User: The target is a DUF1722 domain-containing protein from Paenibacillus aquistagni.

Target sequence: MEQKHPSMTNSLKSVRYEAERQWALRKYDIMARGYQFYKEVSQCFREASTITNYAMIIERLNEISSEEPYSAAGLRTSIEHMWGYINKKATSAERQHMKMLWQQWQEELSRHPASTGWSITELPSSAAALLDYIKTLSDVYQITYLQNSFKASFCALN

Starting nanobody, numbered sequentially along the chain: QVQLVESGGGSVQAGGSLRLSCAASGSVSRIAVLGWFRQAPGKEREGVAALNMSSGVAYYADSVKGRFTVSLDNAKNTVYLQMNSLKPEDTALYYCAAFTFIKGPSGTYGIEEYWGQGTQVTVSA

The two are predicted to dock like this:
């Protein structure tokens, strides 16, 4: 869009801030449902310029969370991104443990139809263990972005 | 499909109040955001308020914040705009609009907009 950015009113800034706040908290949960949803919301932010636009982003986040189950592909991508915050800080033993949990999940997945989706309470136990380990290490390494994400998202792990 | 019918417009002196209604019918459960808009003669249409239907949270333009309030009657599928402390500059044709999600081209989502016919609000000095 070649539209000139409008002057931001206090009301517009407030709704934009709220949408951005919710996105930051929910990004990896949304990604875990499908990378296409992450890309969709990112594009919505690039195009948003009005109070209605930002209100619609908030509603889209809610709609995705209520209607779209987690997917194997989405979880893979989301876990890889979240692990990226931890990987360089992790010890060799922690990286090895993560690799073992990852392998266990891939093995479980090979025995299961790949395209079925899950709610958080229906996650294979191996996928839940991966997420729980990342959550635990986010506390160990004080990675605030991930800590906040787990408080707001993946709620059955809390 | 969503149909919207506004009502409640009229003439009032400055400082007065009006309550607009937006009655929704059709596929009302698909409405993500219901917005109030207004257009004065010779001016661009502007957003006045937006209501997130899932949370019930409303957002307001700075020009009306503190004076206008949105509320929802789920039983009647009707959204209200309570307009208090009206000023001559609030004179406009007021519209409600419903925004829904649909699957867009190339795998992105799209937005469908449904508009009411408008209701006139005239505020005398």
């Amino acid at each position: 869009m070649e539209q000139k950015h409008p002057s931001m009113t206090n009301s517009l800034k407030s709704v934009r801030y709220e949408a951005e706040r919710q996105w930051a908290l929910r990004k990896y949960d949304i990604m875990a449902r499908g990378y296409q949803f992450y890309k969709e919301v990112s594009q919505c932010f690039r195009e948003a310029s009005t109070i209605t636009n930002y209100a619609m982003i908030i509603e889209r986040l809610n709609e995705i969370s209520s209607e779209e189950p987690y997917s194997a592909a989405g979880l893979r991508t989301s876990i890889e991104h979240m692990w990226g915050y931890i990987n360089k800080k992790a010890t060799s033993a922690e990286r090895q443990h993560m690799k073992m949990l990852w392998q266990q999940w891939q093995e479980e997945l090979s025995r299961h139809p790949a395209s079925t989706g899950w709610s958080i309470t229906e996650l294979p136990s191996s996928a839940a263990a991966l997420l729980d380990y990342i959550k635990t290490l986010s506390d160990v390494y004080q990675i605030t972005y991930l800590q906040n994400s787990f408080k707001a998202s993946f709620c059955a792990l809390n | 499909q969503v149909q919207l019918v506004e009502s409640g417009g009229g003439s009032v002196q400055a400082g007065g109040s009006l309550r607009l209604s937006c009655a929704a019918s059709g596929s009302v459960s698909r409405i993500a955001v219901l917005g109030w808009f207004r257009q004065a003669p010779g001016k661009e249409r502007e957003g006045v308020a937006a209501l997130n239907m899932s949370s019930g949270v409303a957002y307001y333009a700075d020009s009306v914040k503190g004076r206008f309030t949105v509320s929802l009657d789920n039983a009647k599928n009707t959204v209200y705009l309570q307009m208090n402390s009206l000023k001559p500059e609030d004179t406009a044709l007021y519209y409600c609009a419903a925004f829904t999600f649909i699957k867009g081209p190339s795998g992105t989502y799209g937005i469908e907009e449904y508009w009411g016919q408008g209701t006139q609000v005239t505020v005398s000095a």

Advisor: All structures and binding changes here are computed predictions, not laboratory measurements.

User: What happens if the binder's Tyr59, in CDR2, goes to Lys?

Advisor: The design underperforms badly in silico. Tyr59 rests against the target's Val15 and Ala55, and with Lys the complex has no reliable placement. A flexible, charged chain probably covers this nonpolar patch poorly compared with a ring.

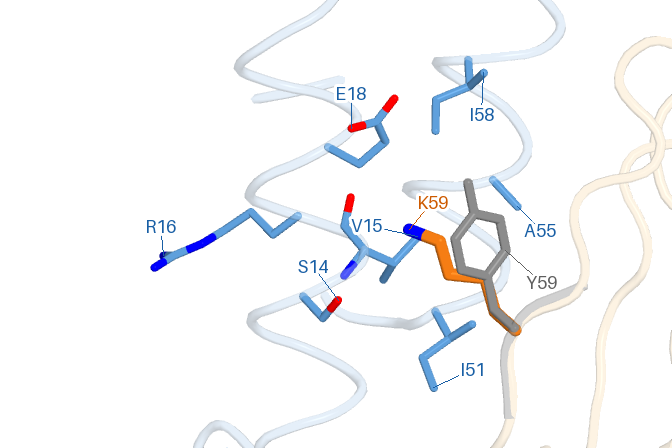
Tyr59 to Lys, overlaid on the parent's pose near target Val15 and Ala55, with the old side chain gray, the new one orange and target residues blue. Here and below, any dashes link polar atoms that lie close in one sampled model; the description keeps to bonds found in a majority of the models.

User: How about Phe101 to Glu in CDR3?

Advisor: It falls far below the parent in silico. Phe101 lies across the target's Met56, Glu59, Arg60 and Glu63, while the Glu design finds no dependable binding mode. The substitution likely sacrifices broad packing and brings negative charge beside two acids.

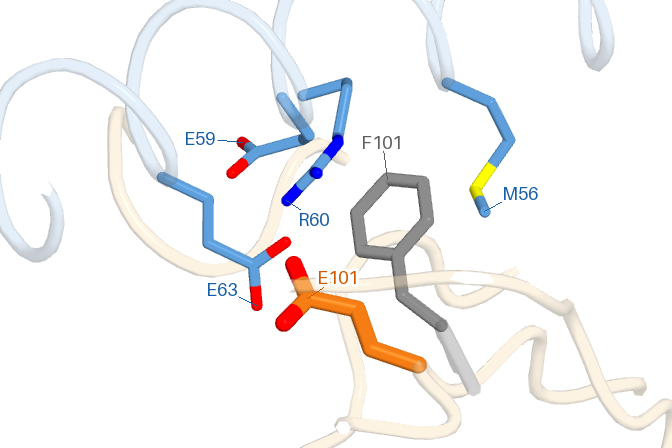
Phe101 to Glu, overlaid on the parent's pose, with target Met56, Glu59, Arg60 and Glu63.

User: And Phe99 to Ile, also in CDR3?

Advisor: This underperforms by a wide margin in silico. Phe99 presses against the target's Thr52 and Met56, and Ile leaves the docking uncertain. Being hydrophobic is apparently not enough, so the ring's shape and reach may matter.

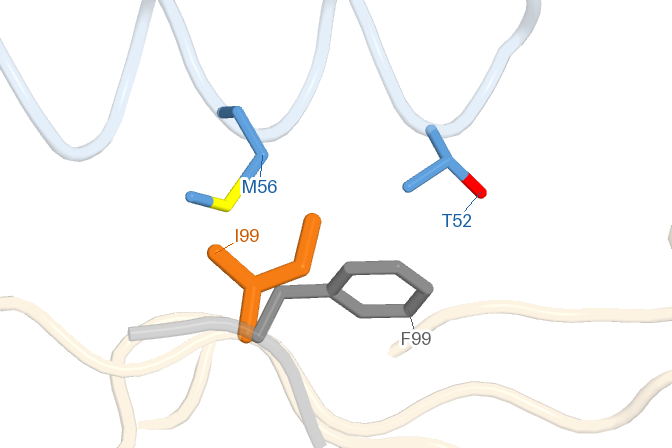
Phe99 to Ile, overlaid on the parent's pose, with target Thr52 and Met56.

User: What does Ser54 to Glu do in CDR2?

Advisor: Predicted performance drops sharply. Ser54 hydrogen-bonds to the target's Glu59 and Asn62, and no trustworthy complex emerges with Glu. Replacing a small hydrogen-bond donor with an acid plausibly repels Glu59.

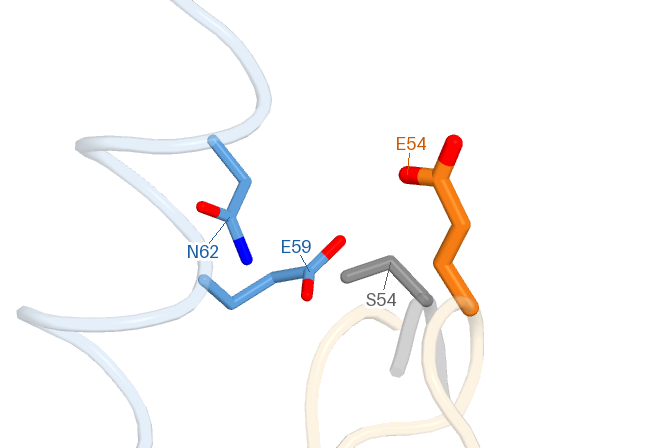
Ser54 to Glu, with target Glu59 and Asn62.

User: What about Phe99 to Tyr?

Advisor: It heavily underperforms the parent in silico. Tyr retains the ring that meets the target's Thr52 and Met56, yet its placement is unreliable. The site may lack room or a partner for the added hydroxyl.

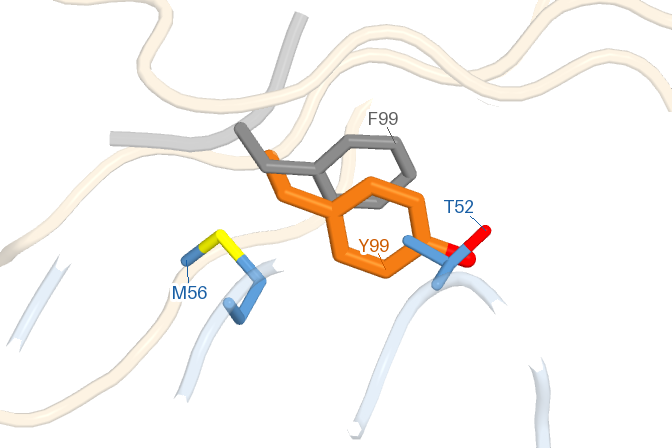
Phe99 to Tyr, with target Thr52 and Met56.

User: How does Asn52 to Lys fare in CDR2?

Advisor: Much worse than the parent in silico. Asn52 sits against the target's Ala55 and Glu59. Lys could in principle pair with that acid, but the design has no convincing docked arrangement, and the contacts don't explain why.

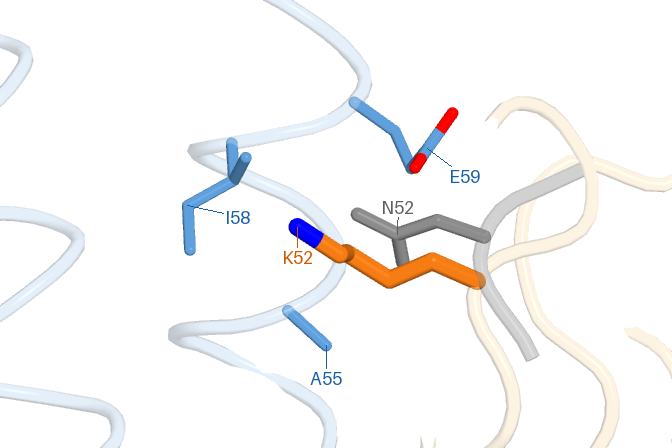
Asn52 to Lys, with target Ala55, Ile58 and Glu59.

User: And Ala32 to Glu in CDR1?

Advisor: The design underperforms severely in silico. Ala32 tucks against the target's Met56 and Glu59, whereas Glu gives no settled complex. It is probably too large here, and it shares Glu59's charge.

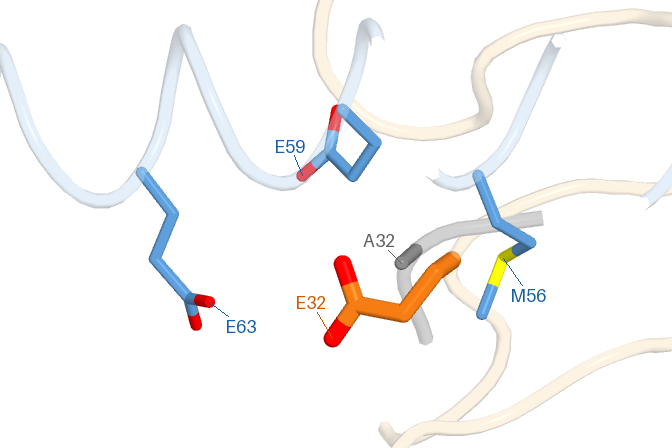
Ala32 to Glu, with target Met56, Glu59 and Glu63.

User: What comes of Tyr109 to Glu in CDR3?

Advisor: A large loss in silico. Tyr109 touches the target's Glu40 and Cys44, and with Glu the binder's position becomes doubtful. Charge repulsion from Glu40 is a plausible cause.

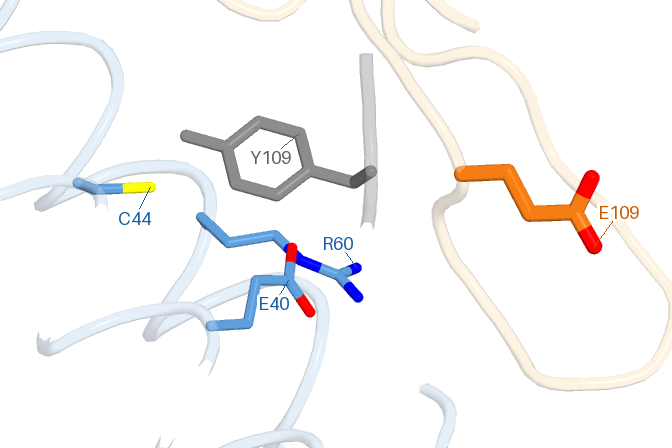
Tyr109 to Glu, overlaid on the parent's pose, with target Glu40, Cys44 and Arg60.

User: How about Phe99 to Arg?

Advisor: It strongly underperforms in silico. Arg puts a charge where Phe meets the target's Thr52 and Met56, and no credible complex results. Together with Ile and Tyr, this suggests a site closely fitted to a plain aromatic ring.

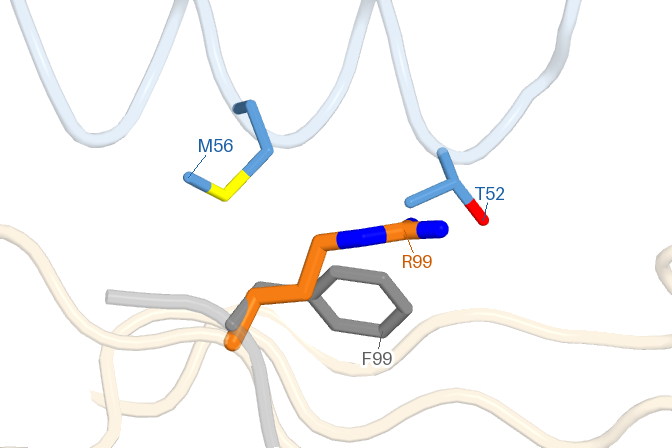
Phe99 to Arg, with target Thr52 and Met56.

User: What if Ser54 goes to Ala?

Advisor: The design trails the parent badly in silico. Ala loses the hydrogen bonds to the target's Glu59 and Asn62 and only grazes Glu59. The binder's Met53 also loses its backbone bond to Glu59, though its Asn52 gains a hydrogen bond there. Ser's hydroxyl seems to help position this loop.

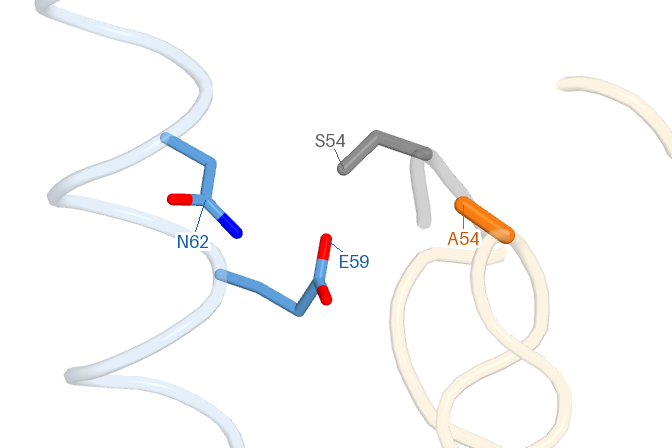
Ser54 to Ala, with target Glu59 and Asn62.

User: And Ser54 to Arg?

Advisor: It underperforms in silico, though less steeply than Ala or Glu. Arg gives up Ser's hydrogen bonds and merely brushes the target's Glu59 and Ser66. The binder shifts, and its Ala32 and Asn52 lose their packing against Glu59. Opposite charge apparently cannot replace a short, well-placed donor.

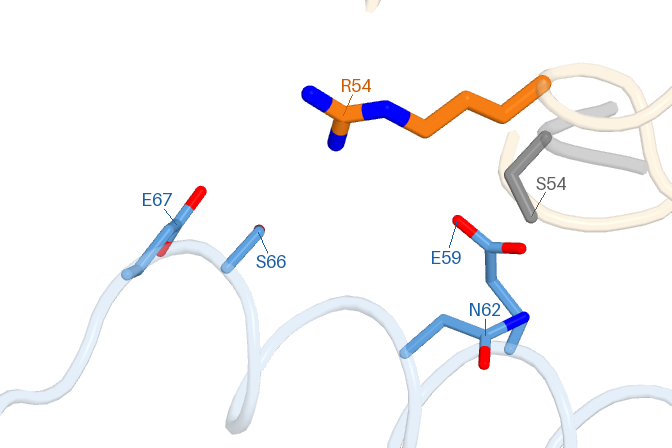
Ser54 to Arg, with target Glu59, Asn62, Ser66 and Glu67.

User: What does Thr100 to Leu do in CDR3?

Advisor: It matches the parent in silico. Thr100 only skims the target's Met56 and Leu makes no lasting contact, so little seems at stake. Thr stays.

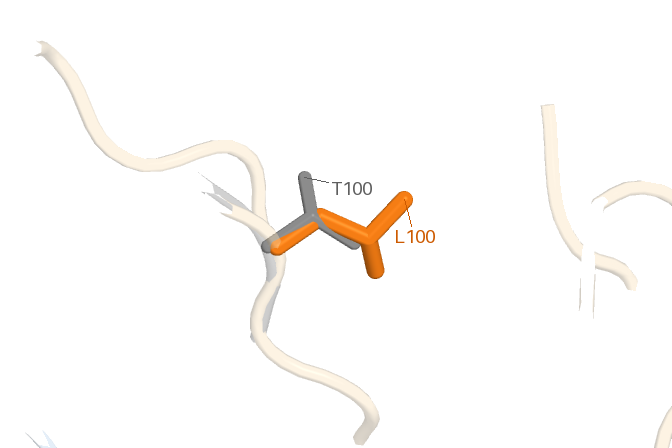
Thr100 to Leu, with no target residue close enough to draw.

User: How about Val28 to Thr in CDR1?

Advisor: Predicted performance is essentially unchanged. Neither side chain consistently reaches the target, which likely makes the added polarity irrelevant. The starting design remains the parent.

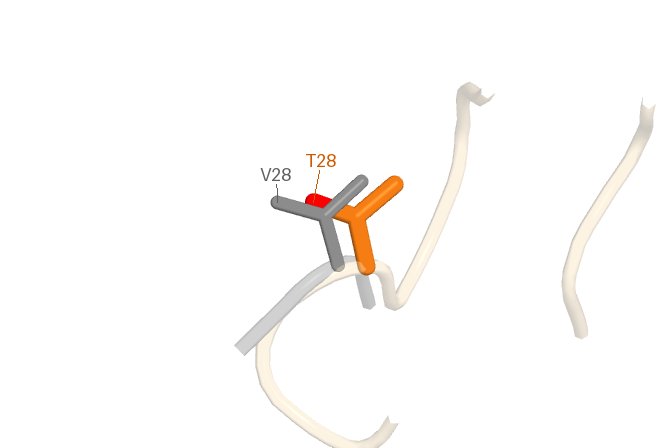
Val28 to Thr, with no target residue near enough to show.

User: What happens with Asn52 to Arg?

Advisor: This design outperforms the parent in silico and replaces it. Arg keeps Asn's contacts with the target's Ala55 and Glu59, adds packing against Ile58 and forms a salt bridge with Glu59. That seems to outweigh losing the backbone bonds from binder Met53 and Ser54 to Glu59, and Ser54's bond to target Asn62. Since Lys fares poorly, Arg's reach and flat, multi-donor guanidinium group probably matter beyond charge alone.

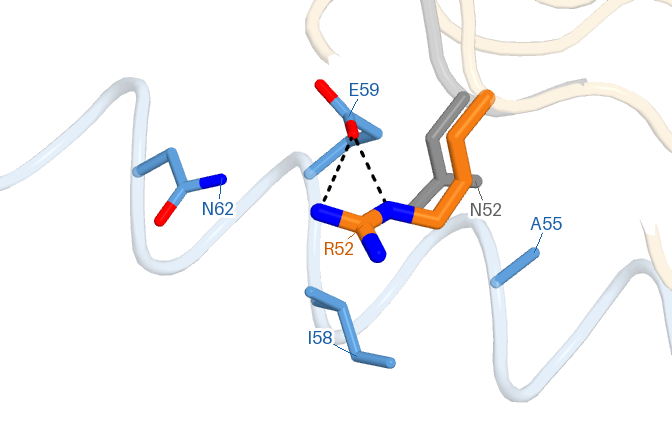
Asn52 to Arg, with target Ala55, Ile58, Glu59 and Asn62.

User: And Thr100 to Tyr on that parent?

Advisor: The two perform about equally in silico. Like Thr, Tyr makes only glancing contact with the target's Met56, so the ring appears to add nothing. It is not carried forward.

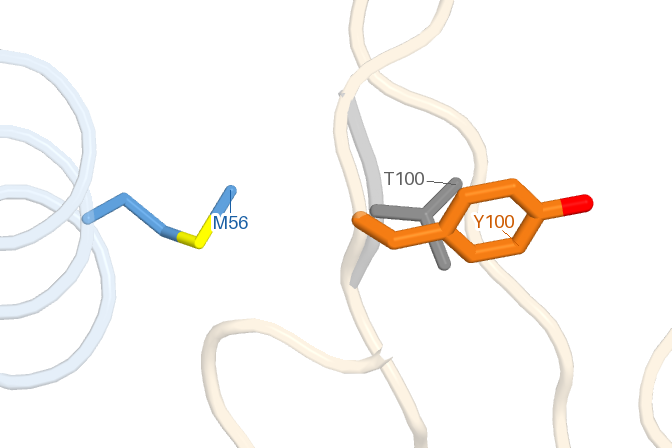
Thr100 to Tyr, with target Met56.

User: What about Tyr109 to Ser?

Advisor: It outperforms in silico and becomes the parent, retaining Arg52. In the Arg52 design, Tyr109 lies against the target's Arg60 and Glu63 and hydrogen-bonds to Glu67 and Glu68. Ser keeps only the Arg60 contact but adds a backbone hydrogen bond to target Glu40, while the binder's Lys103 gains a salt bridge with Glu67. A small, uncharged residue may let CDR3 settle better among these acids.

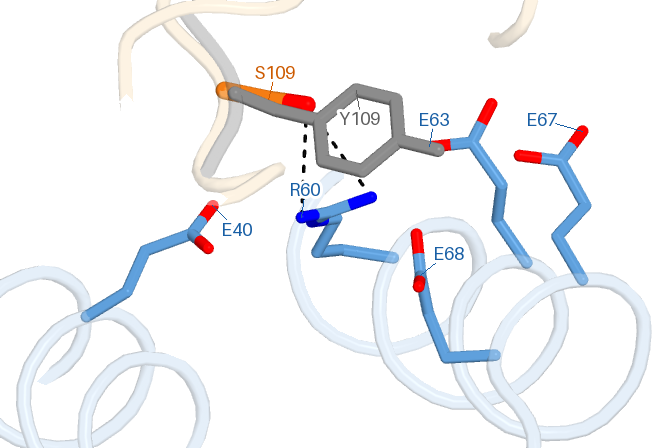
Tyr109 to Ser, with target Glu40, Arg60, Glu63, Glu67 and Glu68.

User: How does Ile102 to Val do in CDR3?

Advisor: It is on a par with the parent in silico and is not kept. Neither residue holds a contact with the target. The salt bridge from binder Lys103 to target Glu67 disappears, suggesting that this pairing is not essential.

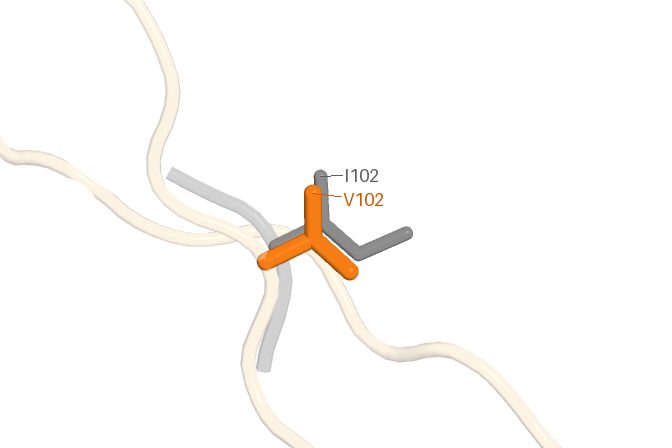
Ile102 to Val, with no target residue close enough to draw.

User: Which design is best overall?

Advisor: The one combining Asn52 to Arg with Tyr109 to Ser. It far outperforms the start in silico, and its interface is predicted with confidence.

Final sequence: QVQLVESGGGSVQAGGSLRLSCAASGSVSRIAVLGWFRQAPGKEREGVAALRMSSGVAYYADSVKGRFTVSLDNAKNTVYLQMNSLKPEDTALYYCAAFTFIKGPSGTSGIEEYWGQGTQVTVSA

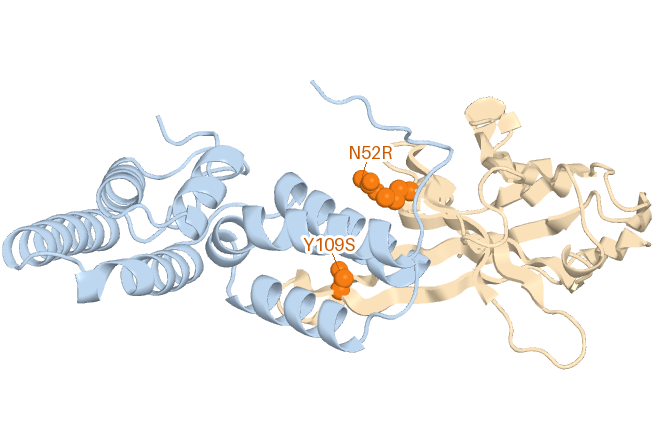
The final complex, with the target pale blue, the binder pale orange and the side chains that differ from the start as orange spheres.

User: What does this target want from a binder?

Advisor: The predictions favor close nonpolar packing along the target's helix from Thr52 to Glu63, especially around Met56. The binder supplies this with Phe99, Phe101 and a small Ala32, while its Tyr59 covers target Val15 and Ala55. Binder Val33 and Ile111 also touch Met56, though neither is varied here.

For the surrounding acids, the favored partners are Arg52, which bridges to target Glu18 and Glu59 in the final model, and Ser54, which hydrogen-bonds to Glu59. In CDR3, the small Ser109 is preferred, with its backbone bonded to target Glu40. Binder positions 28, 100 and 102 tolerate the substitutions tried without gaining from them.

The predictions argue against Glu at binder positions 32, 54, 101 and 109, all near target acids, and against replacing Phe99 or removing Ser54's hydroxyl. Nor do they favor positive charge indiscriminately: Lys at 52 or 59 and Arg at 54 or 99 all underperform, so a basic side chain appears to help only where its shape also fits.